Client: The target is the intracellular proteinase inhibitor BsuPI domain-containing protein from Halobacteria: MSLEGALEASVSSAPTGPEPDTPDSRAVEFAFTVRNEGSETVELSFSDAASAEFVVYEDGEEVWRFTEGRMFAQLLSRERLEPGDARTYRERWEDPRPGEYAVIATLRAAESDCQARATVSVPE

The starting nanobody is: QVQLQESGGGLVQPGGSLRLSCAASGSISSILFMGWYRQPPGKQREWVATIFRNGNTLYADSVKGRFAISRDNAKNTVYLQMNDLKPEDTAVYYCNALSFSEDSWGQGTQVTVSS

In silico complex, binder last:
């Protein structure tokens, strides 16, 4: 096994406007880290700017997908991970409904679909 | 703590079938989903299939239509029915369970598809 994935999913809050008593907006922040745990250099090729996919499920039903309804530049790129190197891919799910969720992150490289999973609770 | 034990691997000819089992024990009530991964020889581990608590299933494109994941709640056991097996399905198959407290893995079971 050469690539190992880890996913963190956490709820954050931010003000919706500059006024001090405006309600906060909430998001789930994702940090998907891919680390080369092997002894050989791994090369990763990407065909567009969406290097990772993030999908959120509520009890088996897909409720959000990072790439849905979005357009990505069709830029070819490569990343090289020497043994021990890691890369972190970050995205946000805005205005989540309260609930209990499972999240699956998947690397969108030609050489690997390295995957990680996490859970997150969005409070009322 | 969740413990996972796979069984059912073996040698099979191309076009054949196998059924893998994954028995779960311990703190199983907190499991959100279970699934199967596989590690082909000389390659990295890849996702195969997932089953959620509500019974919904997901499959990797490479196995869709040939593999079926299912669950027997009375036995706390998840199955992977593998049909129309191909040499590229040769791998060590791992059971996985995710809960809020832990991400648990079995020891793996070898599947070899060869004539």
């Amino acid at each position: 096994m050469s690539l190992e994935g880890a996913l963190e999913a956490s709820v954050s809050s931010a003000p919706t406007g500059p006024e001090p008593d405006t309600p906060d907006s909430r998001a789930v922040e994702f940090a998907f880290t891919v680390r080369n745990e092997g002894s050989e250099t791994v090369e990763l090729s990407f065909s567009d700017a969406a290097s990772a996919e993030f999908v959120v499920y509520e009890d088996g039903e897909e409720v959000w997908r990072f790439t849905e309804g979005r357009m990505f530049a069709q830029l070819l790129s490569r990343e090289r991970l020497e043994p021990g190197d890691a890369r972190t891919y970050r995205e946000r799910w805005e205005d989540p409904r309260p609930g209990e969720y499972a999240v699956i992150a998947t690397l969108r490289a030609a050489e690997s679909d390295c995957q990680a999973r996490a859970t997150v609770s969005v409070p009322e | 703590q969740v413990q996972l034990q796979e069984s059912g691997g073996g040698l099979v000819q191309p076009g054949g079938s196998l059924r893998l089992s994954c028995a779960a024990s311990g703190s199983i009530s907190s499991i959100l989903f279970m699934g199967w991964y596989r590690q082909p020889p000389g390659k990295q581990r890849e996702w195969v299939a997932t089953i959620f608590r509500n019974g919904n299933t997901l499959y990797a494109d490479s196995v869709k239509g040939r593999f079926a994941i299912s669950r027997d709640n009375a036995k706390n056991t998840v199955y992977l029915q593998m049909n129309d097996l191909k040499p590229e399905d040769t791998a060590v198959y791992y059971c996985n369970a995710l809960s809020f407290s832990e991400d648990s893995w079995g020891q793996g079971t070898q599947v070899t598809v060869s004539s």

Consultant: Every structure and outcome here comes from computational prediction, with nothing measured.

Client: The first candidate swaps Asn56 to Gln in the nanobody's CDR2, numbering sequentially along each chain. Asn56 lies against target Gly60 and hydrogen-bonds to its backbone and to Glu61. How does it fare in the predictions?

Consultant: Worse than the starting design, which remains the current lead. No reliable binding arrangement emerges. Gln keeps the amide but adds a carbon, which may be too much reach so close to the target's loop.

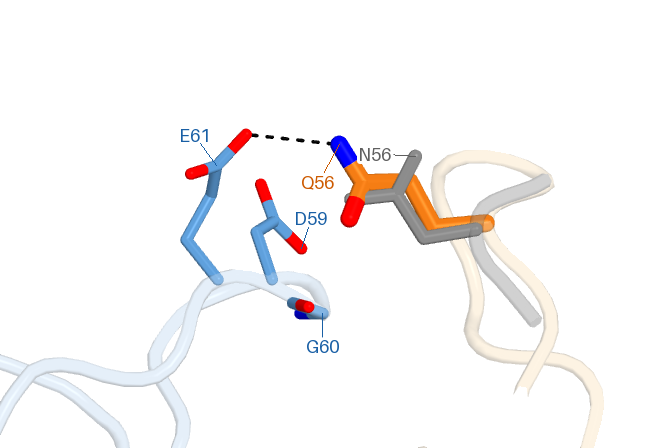
Asn56 to Gln near target Asp59, Gly60 and Glu61, with the old side chain gray, the new one orange and target residues blue. Here and below, any dashes link polar atoms that lie close in one sampled model; some don't hold up in repeat predictions, and the text doesn't count them.

Client: Consider Asn54 to Ala, Ser99 to Gln and Phe100 to Asn. In CDR2, Asn54 hydrogen-bonds to the target's Asp59 backbone. In CDR3, Ser99 grazes target Thr119, and Phe100 rests on Glu100, Thr119 and Val120. Where does this rank?

Consultant: Below the current lead in predicted binding, with its placement uncertain. Ala cannot make Asn54's side-chain hydrogen bond, a plausible cost, but the three swaps cannot be separated.

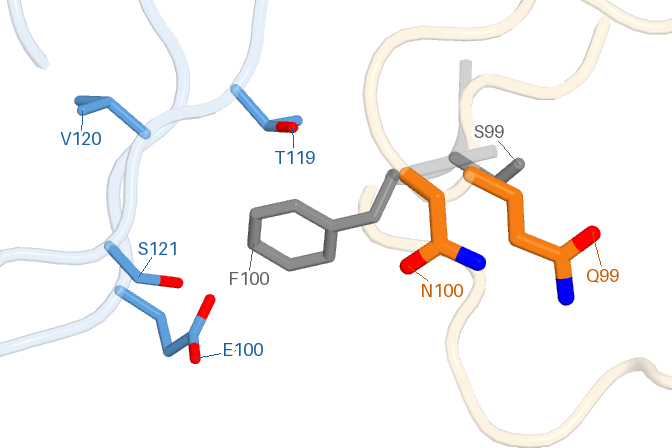
Phe100 to Asn and Ser99 to Gln near target Glu100, Thr119 and Val120.

Client: Are Asn56 to Pro and Phe100 to Arg worth adopting together? They replace the amide bonded to target Gly60 and Glu61 and the ring beside target Glu100.

Consultant: No, predicted binding declines. The complex is too uncertain to read contacts from, so this counts against the pair in this design without judging either swap alone.

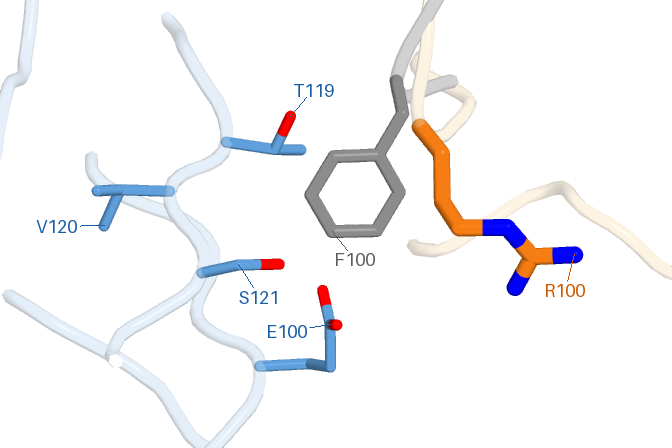
Phe100 to Arg near target Glu100, Thr119 and Val120.

Client: How does Asn56 to Ser fare, at that same site beside target Gly60 and Glu61?

Consultant: About equally in the model, so the current lead stays. Ser keeps the hydrogen bond to the Gly60 backbone but loses the one to Glu61, and nanobody Gln44 loses its bond to target Ser112. A short side chain seems sufficient, and the Glu61 bond looks dispensable.

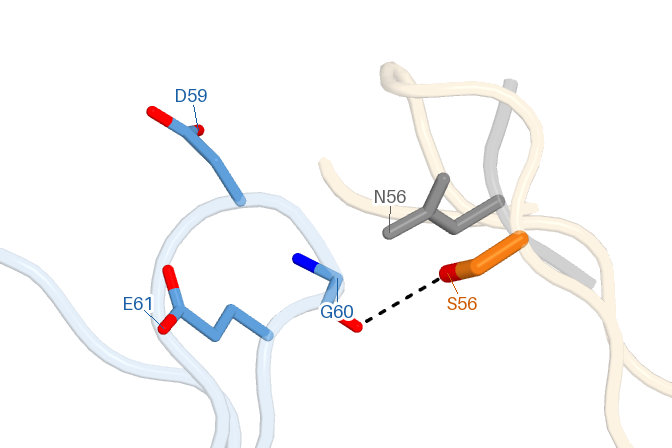
Asn56 to Ser near target Asp59, Gly60 and Glu61.

Client: Next come Ile28 to Val, Phe33 to Met and Leu98 to Asn. In CDR1, Ile28 makes no lasting contact, while Phe33 leans on target Ala102 and Arg117. In CDR3, Leu98 covers target Arg117, Ala118 and Thr119. How should this rank?

Consultant: Below the current lead, with no dependable complex predicted. A polar Asn may cover that strand poorly compared with Leu, although the other swaps could contribute.

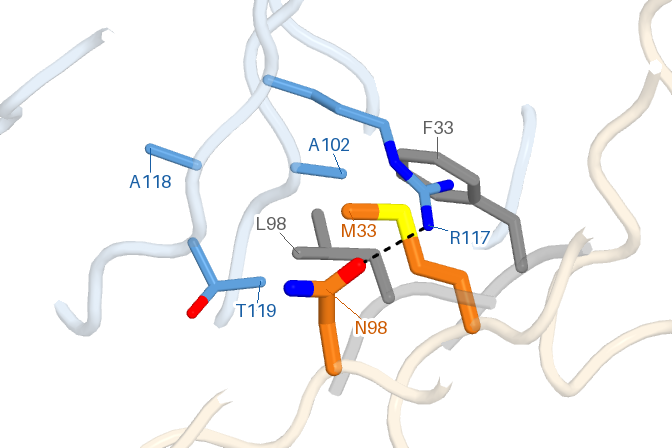
Phe33 to Met and Leu98 to Asn near target Ala102, Arg117, Ala118 and Thr119.

Client: Would Leu98 to Ala alone be worth keeping, given Leu's contact with target Arg117 through Thr119?

Consultant: No, binding is expected to decline, and the model cannot settle on a placement. This isolates position 98. Ala is still nonpolar but much smaller, so Leu's bulk probably matters for covering the strand.

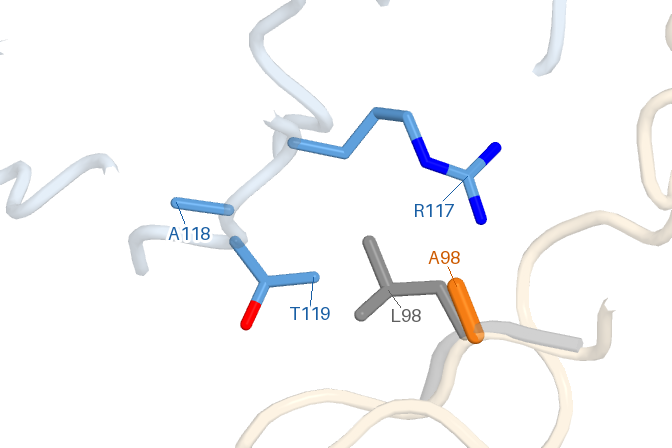
Leu98 to Ala, laid onto the earlier design's pose, near target Arg117, Ala118 and Thr119.

Client: Take Asn54 to Gln, Leu58 to Gln and Leu98 to Met. Asn54 bonds to the target's Asp59 backbone, Leu58 in CDR2 meets target Tyr57, and Leu98 lies along the Arg117 strand. How does that fare?

Consultant: Worse in the predictions, without a trustworthy arrangement. Lengthening an amide, putting a polar group against Tyr57 and losing Leu's branched shape could each be responsible.

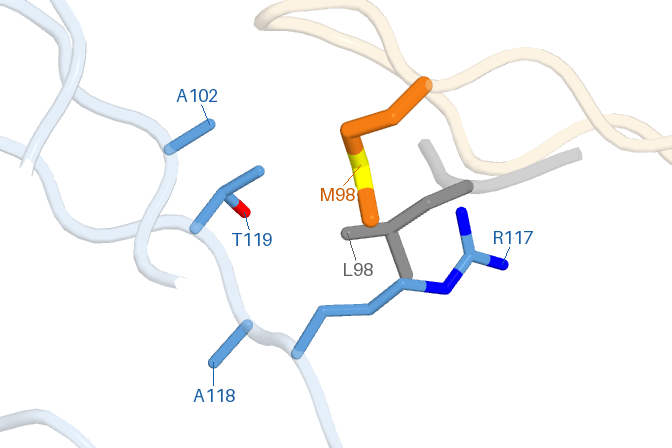
Leu98 to Met near target Ala102, Arg117, Ala118 and Thr119.

Client: Where does Phe52 to Tyr with Phe100 to Leu rank? Phe52 in CDR2 sits against target Tyr57, Asp59 and Gly60, and Phe100 against target Glu100, Thr119 and Val120.

Consultant: Below the current lead, and the modelled placement is unreliable. Tyr's extra hydroxyl might crowd the Asp59 loop, but its effect cannot be separated from the swap at 100.

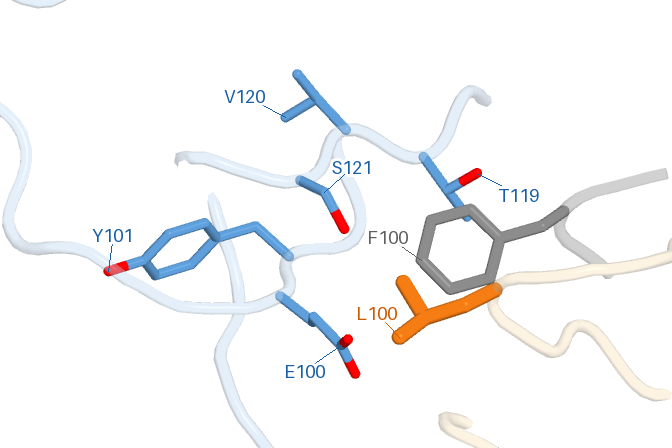
Phe100 to Leu near target Glu100, Thr119 and Val120.

Client: Should we adopt Phe52 to His and Asn96 to Tyr? Phe52 contacts target Tyr57 and the adjoining loop, while Asn96 in CDR3 hydrogen-bonds to target Arg117.

Consultant: No, predicted binding falls, and no clear complex forms in the model. His offers a smaller, more polar ring, and Tyr puts bulk where a compact amide met Arg117. Either could disturb the fit.

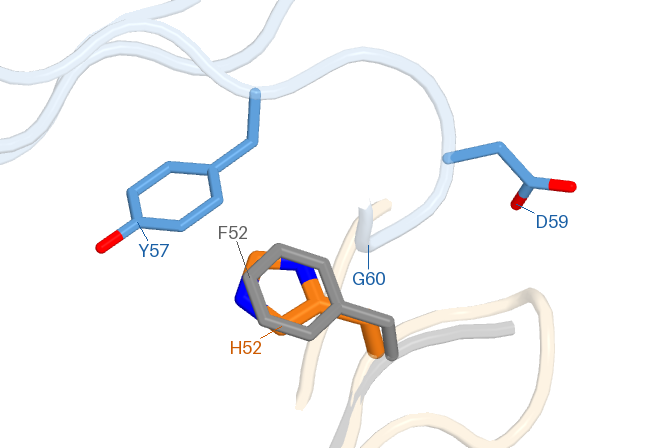
Phe52 to His, laid onto the earlier design's pose, near target Tyr57, Asp59 and Gly60.

Client: How about Phe33 to Leu, Phe100 to Arg and Ser101 to Thr? Phe33 contacts target Ala102 and Arg117, Phe100 contacts target Glu100, Thr119 and Val120, and Ser101 in CDR3 has no regular partner.

Consultant: It fares far better in the predictions and becomes the current lead, carrying all three swaps. Arg100 forms a salt bridge with target Glu100, and its backbone hydrogen-bonds to Thr119. Leu33 only brushes Ala102 and Arg117, and Thr101 still has no partner. Less bulk at 33 may let the nanobody settle better. Arg100 also appeared in a losing pair, so the salt bridge cannot simply take the credit.

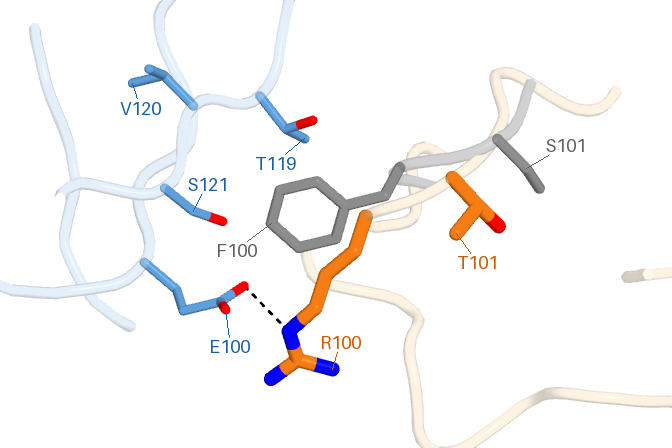
Phe100 to Arg and Ser101 to Thr near target Glu100, Thr119 and Val120.

Client: From there, how do Leu32 to Val and Arg100 to Ala rank? Leu32 in CDR1 touches target Thr119, and Arg100 makes those bonds to Glu100 and Thr119.

Consultant: Above the current lead in predicted binding, so both carry forward. Val32 lightly contacts target Ala102 and Thr119. Ala100 gives up the salt bridge but keeps the Thr119 hydrogen bond, which needs only its backbone. The charge pair therefore seems unnecessary, though the contacts don't explain the gain.

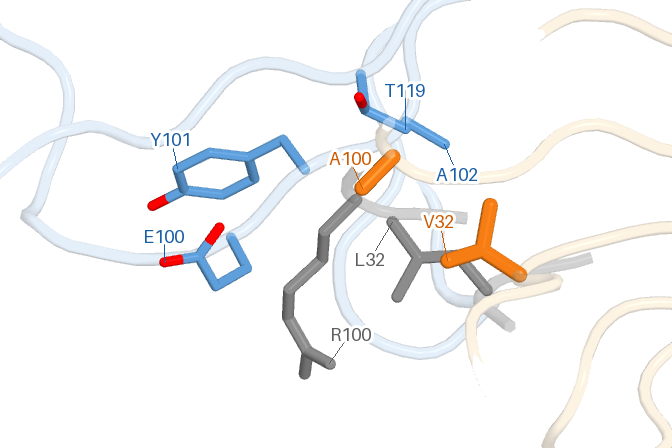
Arg100 to Ala and Leu32 to Val near target Glu100, Ala102 and Thr119.

Client: Are Asn54 to Tyr, Leu98 to Lys and Asp103 to Thr worth having? Asn54 bonds to the target's Asp59 backbone, Leu98 covers Arg117 through Thr119, and Asp103 in CDR3 forms a salt bridge with target Arg117.

Consultant: No, predicted binding drops sharply, leaving no credible placement. Removing a negative partner of Arg117 while adding a positive charge nearby is probably unfavorable, and the bulky Tyr may add to the damage.

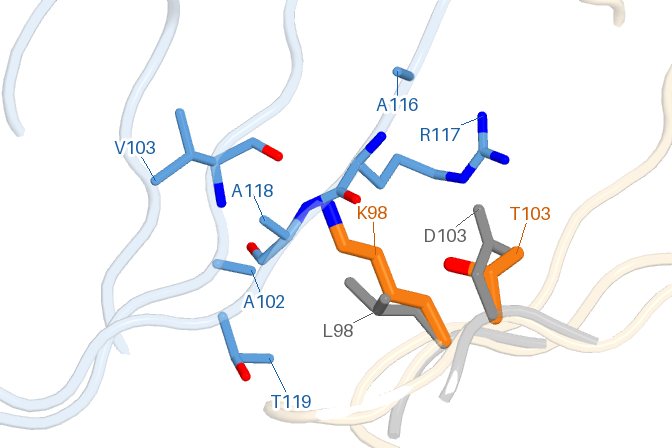
Leu98 to Lys and Asp103 to Thr, laid onto the earlier design's pose, near target Arg117, Ala118 and Thr119.

Client: How does Asn56 to Pro fare alone? In the current lead, Asn56 hydrogen-bonds to the target's Gly60 backbone and Glu61.

Consultant: Better in the model, making this the current lead. Pro rests against Gly60 with neither hydrogen bond, and nanobody Tyr37 loses its packing against target Arg117. Pro's compact, rigid ring may steady CDR2. It lost earlier alongside Arg100 in the starting design, so its value may depend on the surrounding sequence.

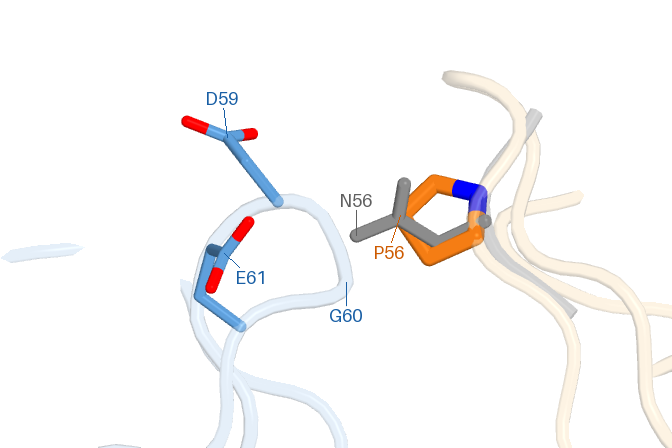
Asn56 to Pro near target Asp59, Gly60 and Glu61.

Client: Where would you rank Leu33 to Glu, Asn96 to Asp and Asp103 to Asn? Leu33 skims target Ala102, Ile104 and Arg117. Asn96 hydrogen-bonds to that arginine, and Asp103 pairs with its charge.

Consultant: Far below the current lead, with no convincing complex predicted. Extra acids might seem to suit Arg117, but Glu33 would put charge beside nonpolar Ala102 and Ile104, and Asn103 cannot keep the salt bridge. Which matters most is unresolved.

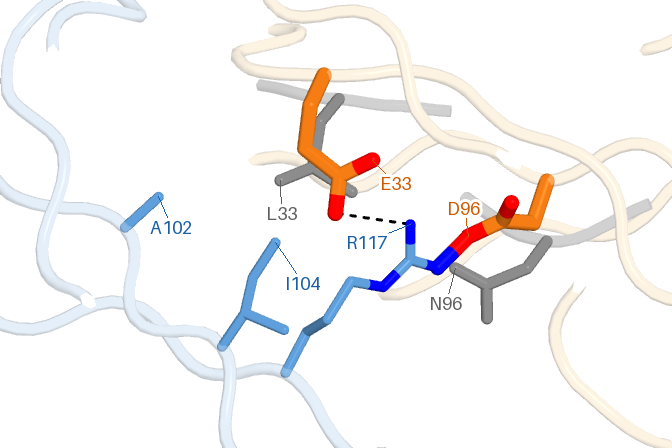
Leu33 to Glu and Asn96 to Asp near target Ala102, Ile104 and Arg117.

Client: Would Leu33 to Phe and Pro56 to Asn be worth adopting? Leu33 lightly meets target Ala102, Ile104 and Arg117, and Pro56 lies against target Gly60.

Consultant: No, predicted binding declines steeply. Yet Phe33 again presses on Ala102 and Arg117, and Asn56 regains both hydrogen bonds. Elsewhere, nanobody Val32 gains packing with Thr119 and Tyr37 shifts its packing from Gln115 to Arg117, while Asn96 loses packing with Arg117 and Ala100 loses its bond to Thr119. The drop looks larger than Pro's gain alone, suggesting that Leu33 also helps, perhaps by leaving CDR3 room to sit against the strand.

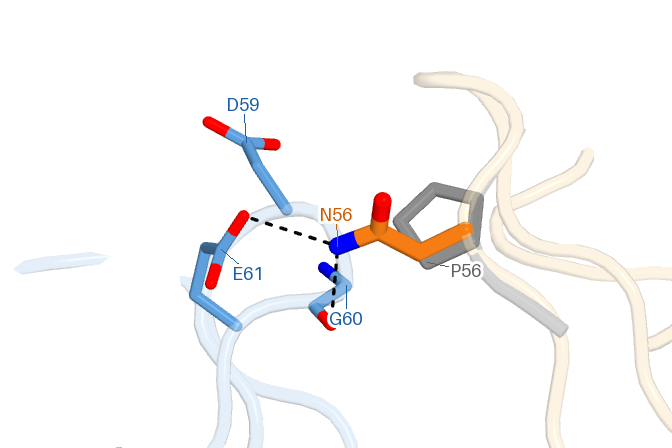
Pro56 to Asn near target Asp59, Gly60 and Glu61.

Client: How do Phe52 to Tyr and Asn54 to Glu fare? Phe52 meets target Tyr57 and Gly60, and Asn54 bonds to the target's Asp59 backbone.

Consultant: Far worse in the predictions, with the placement unresolved. Glu would bring negative charge beside Asp59 and lacks Asn's side-chain hydrogen-bond donor. Tyr52 features in a second losing candidate, though never alone.

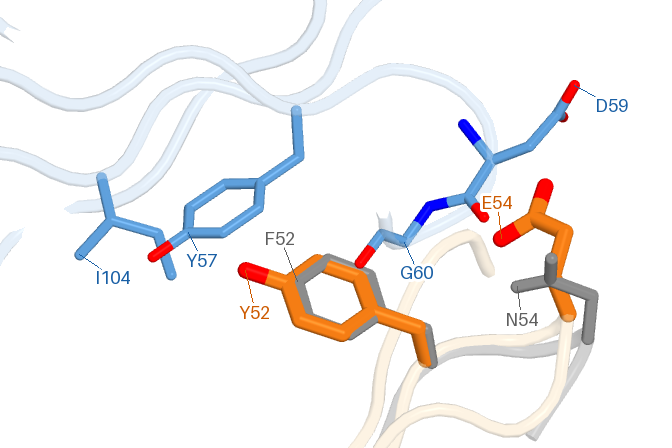
Phe52 to Tyr and Asn54 to Glu, laid onto the earlier design's pose, near target Tyr57, Asp59 and Gly60.

Client: Which design comes out best overall?

Consultant: The one carrying Leu32 to Val, Phe33 to Leu, Asn56 to Pro, Phe100 to Ala and Ser101 to Thr. It is predicted to bind far better than the start, with a confidently modelled interface: QVQLQESGGGLVQPGGSLRLSCAASGSISSIVLMGWYRQPPGKQREWVATIFRNGPTLYADSVKGRFAISRDNAKNTVYLQMNDLKPEDTAVYYCNALSATEDSWGQGTQVTVSS

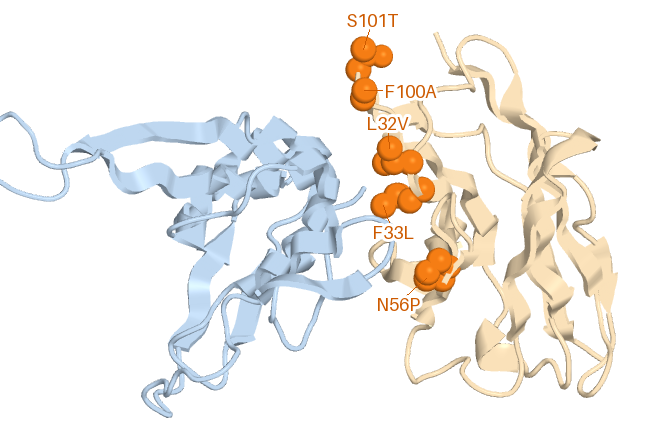
The whole final complex, with the target pale blue, the nanobody pale orange and side chains that differ from the start as orange spheres.

Client: What does this target want from a binder?

Consultant: The predictions favor close coverage of the target strand from Gln115 to Thr119. Target Arg117 takes hydrogen bonds from nanobody Tyr37 and Asn96 and a salt bridge from Asp103. Leu98 supplies nonpolar bulk along the strand, and position 100 reaches Thr119 through its backbone, so Ala suffices. Modest nonpolar residues suit positions 32 and 33.

At target Tyr57 through Gly60, the predictions favor hydrophobic Phe52 and Leu58, a short hydrogen-bond donor in Asn54, and a compact residue at 56, preferably Pro in this sequence. The framework contributes too, though it was never varied: Tyr37 and Trp47 meet target Gln115, while Gln39 and Gln44 bond to the backbone at the target's N-terminus.

The clearest things to avoid are shrinking Leu98 to Ala and lengthening Asn56 to Gln. Combined swaps also caution against Phe or Glu at 33, replacing Phe52 or Asn54, and disturbing Arg117's partners. Extra side-chain contacts alone do not guarantee better predicted binding.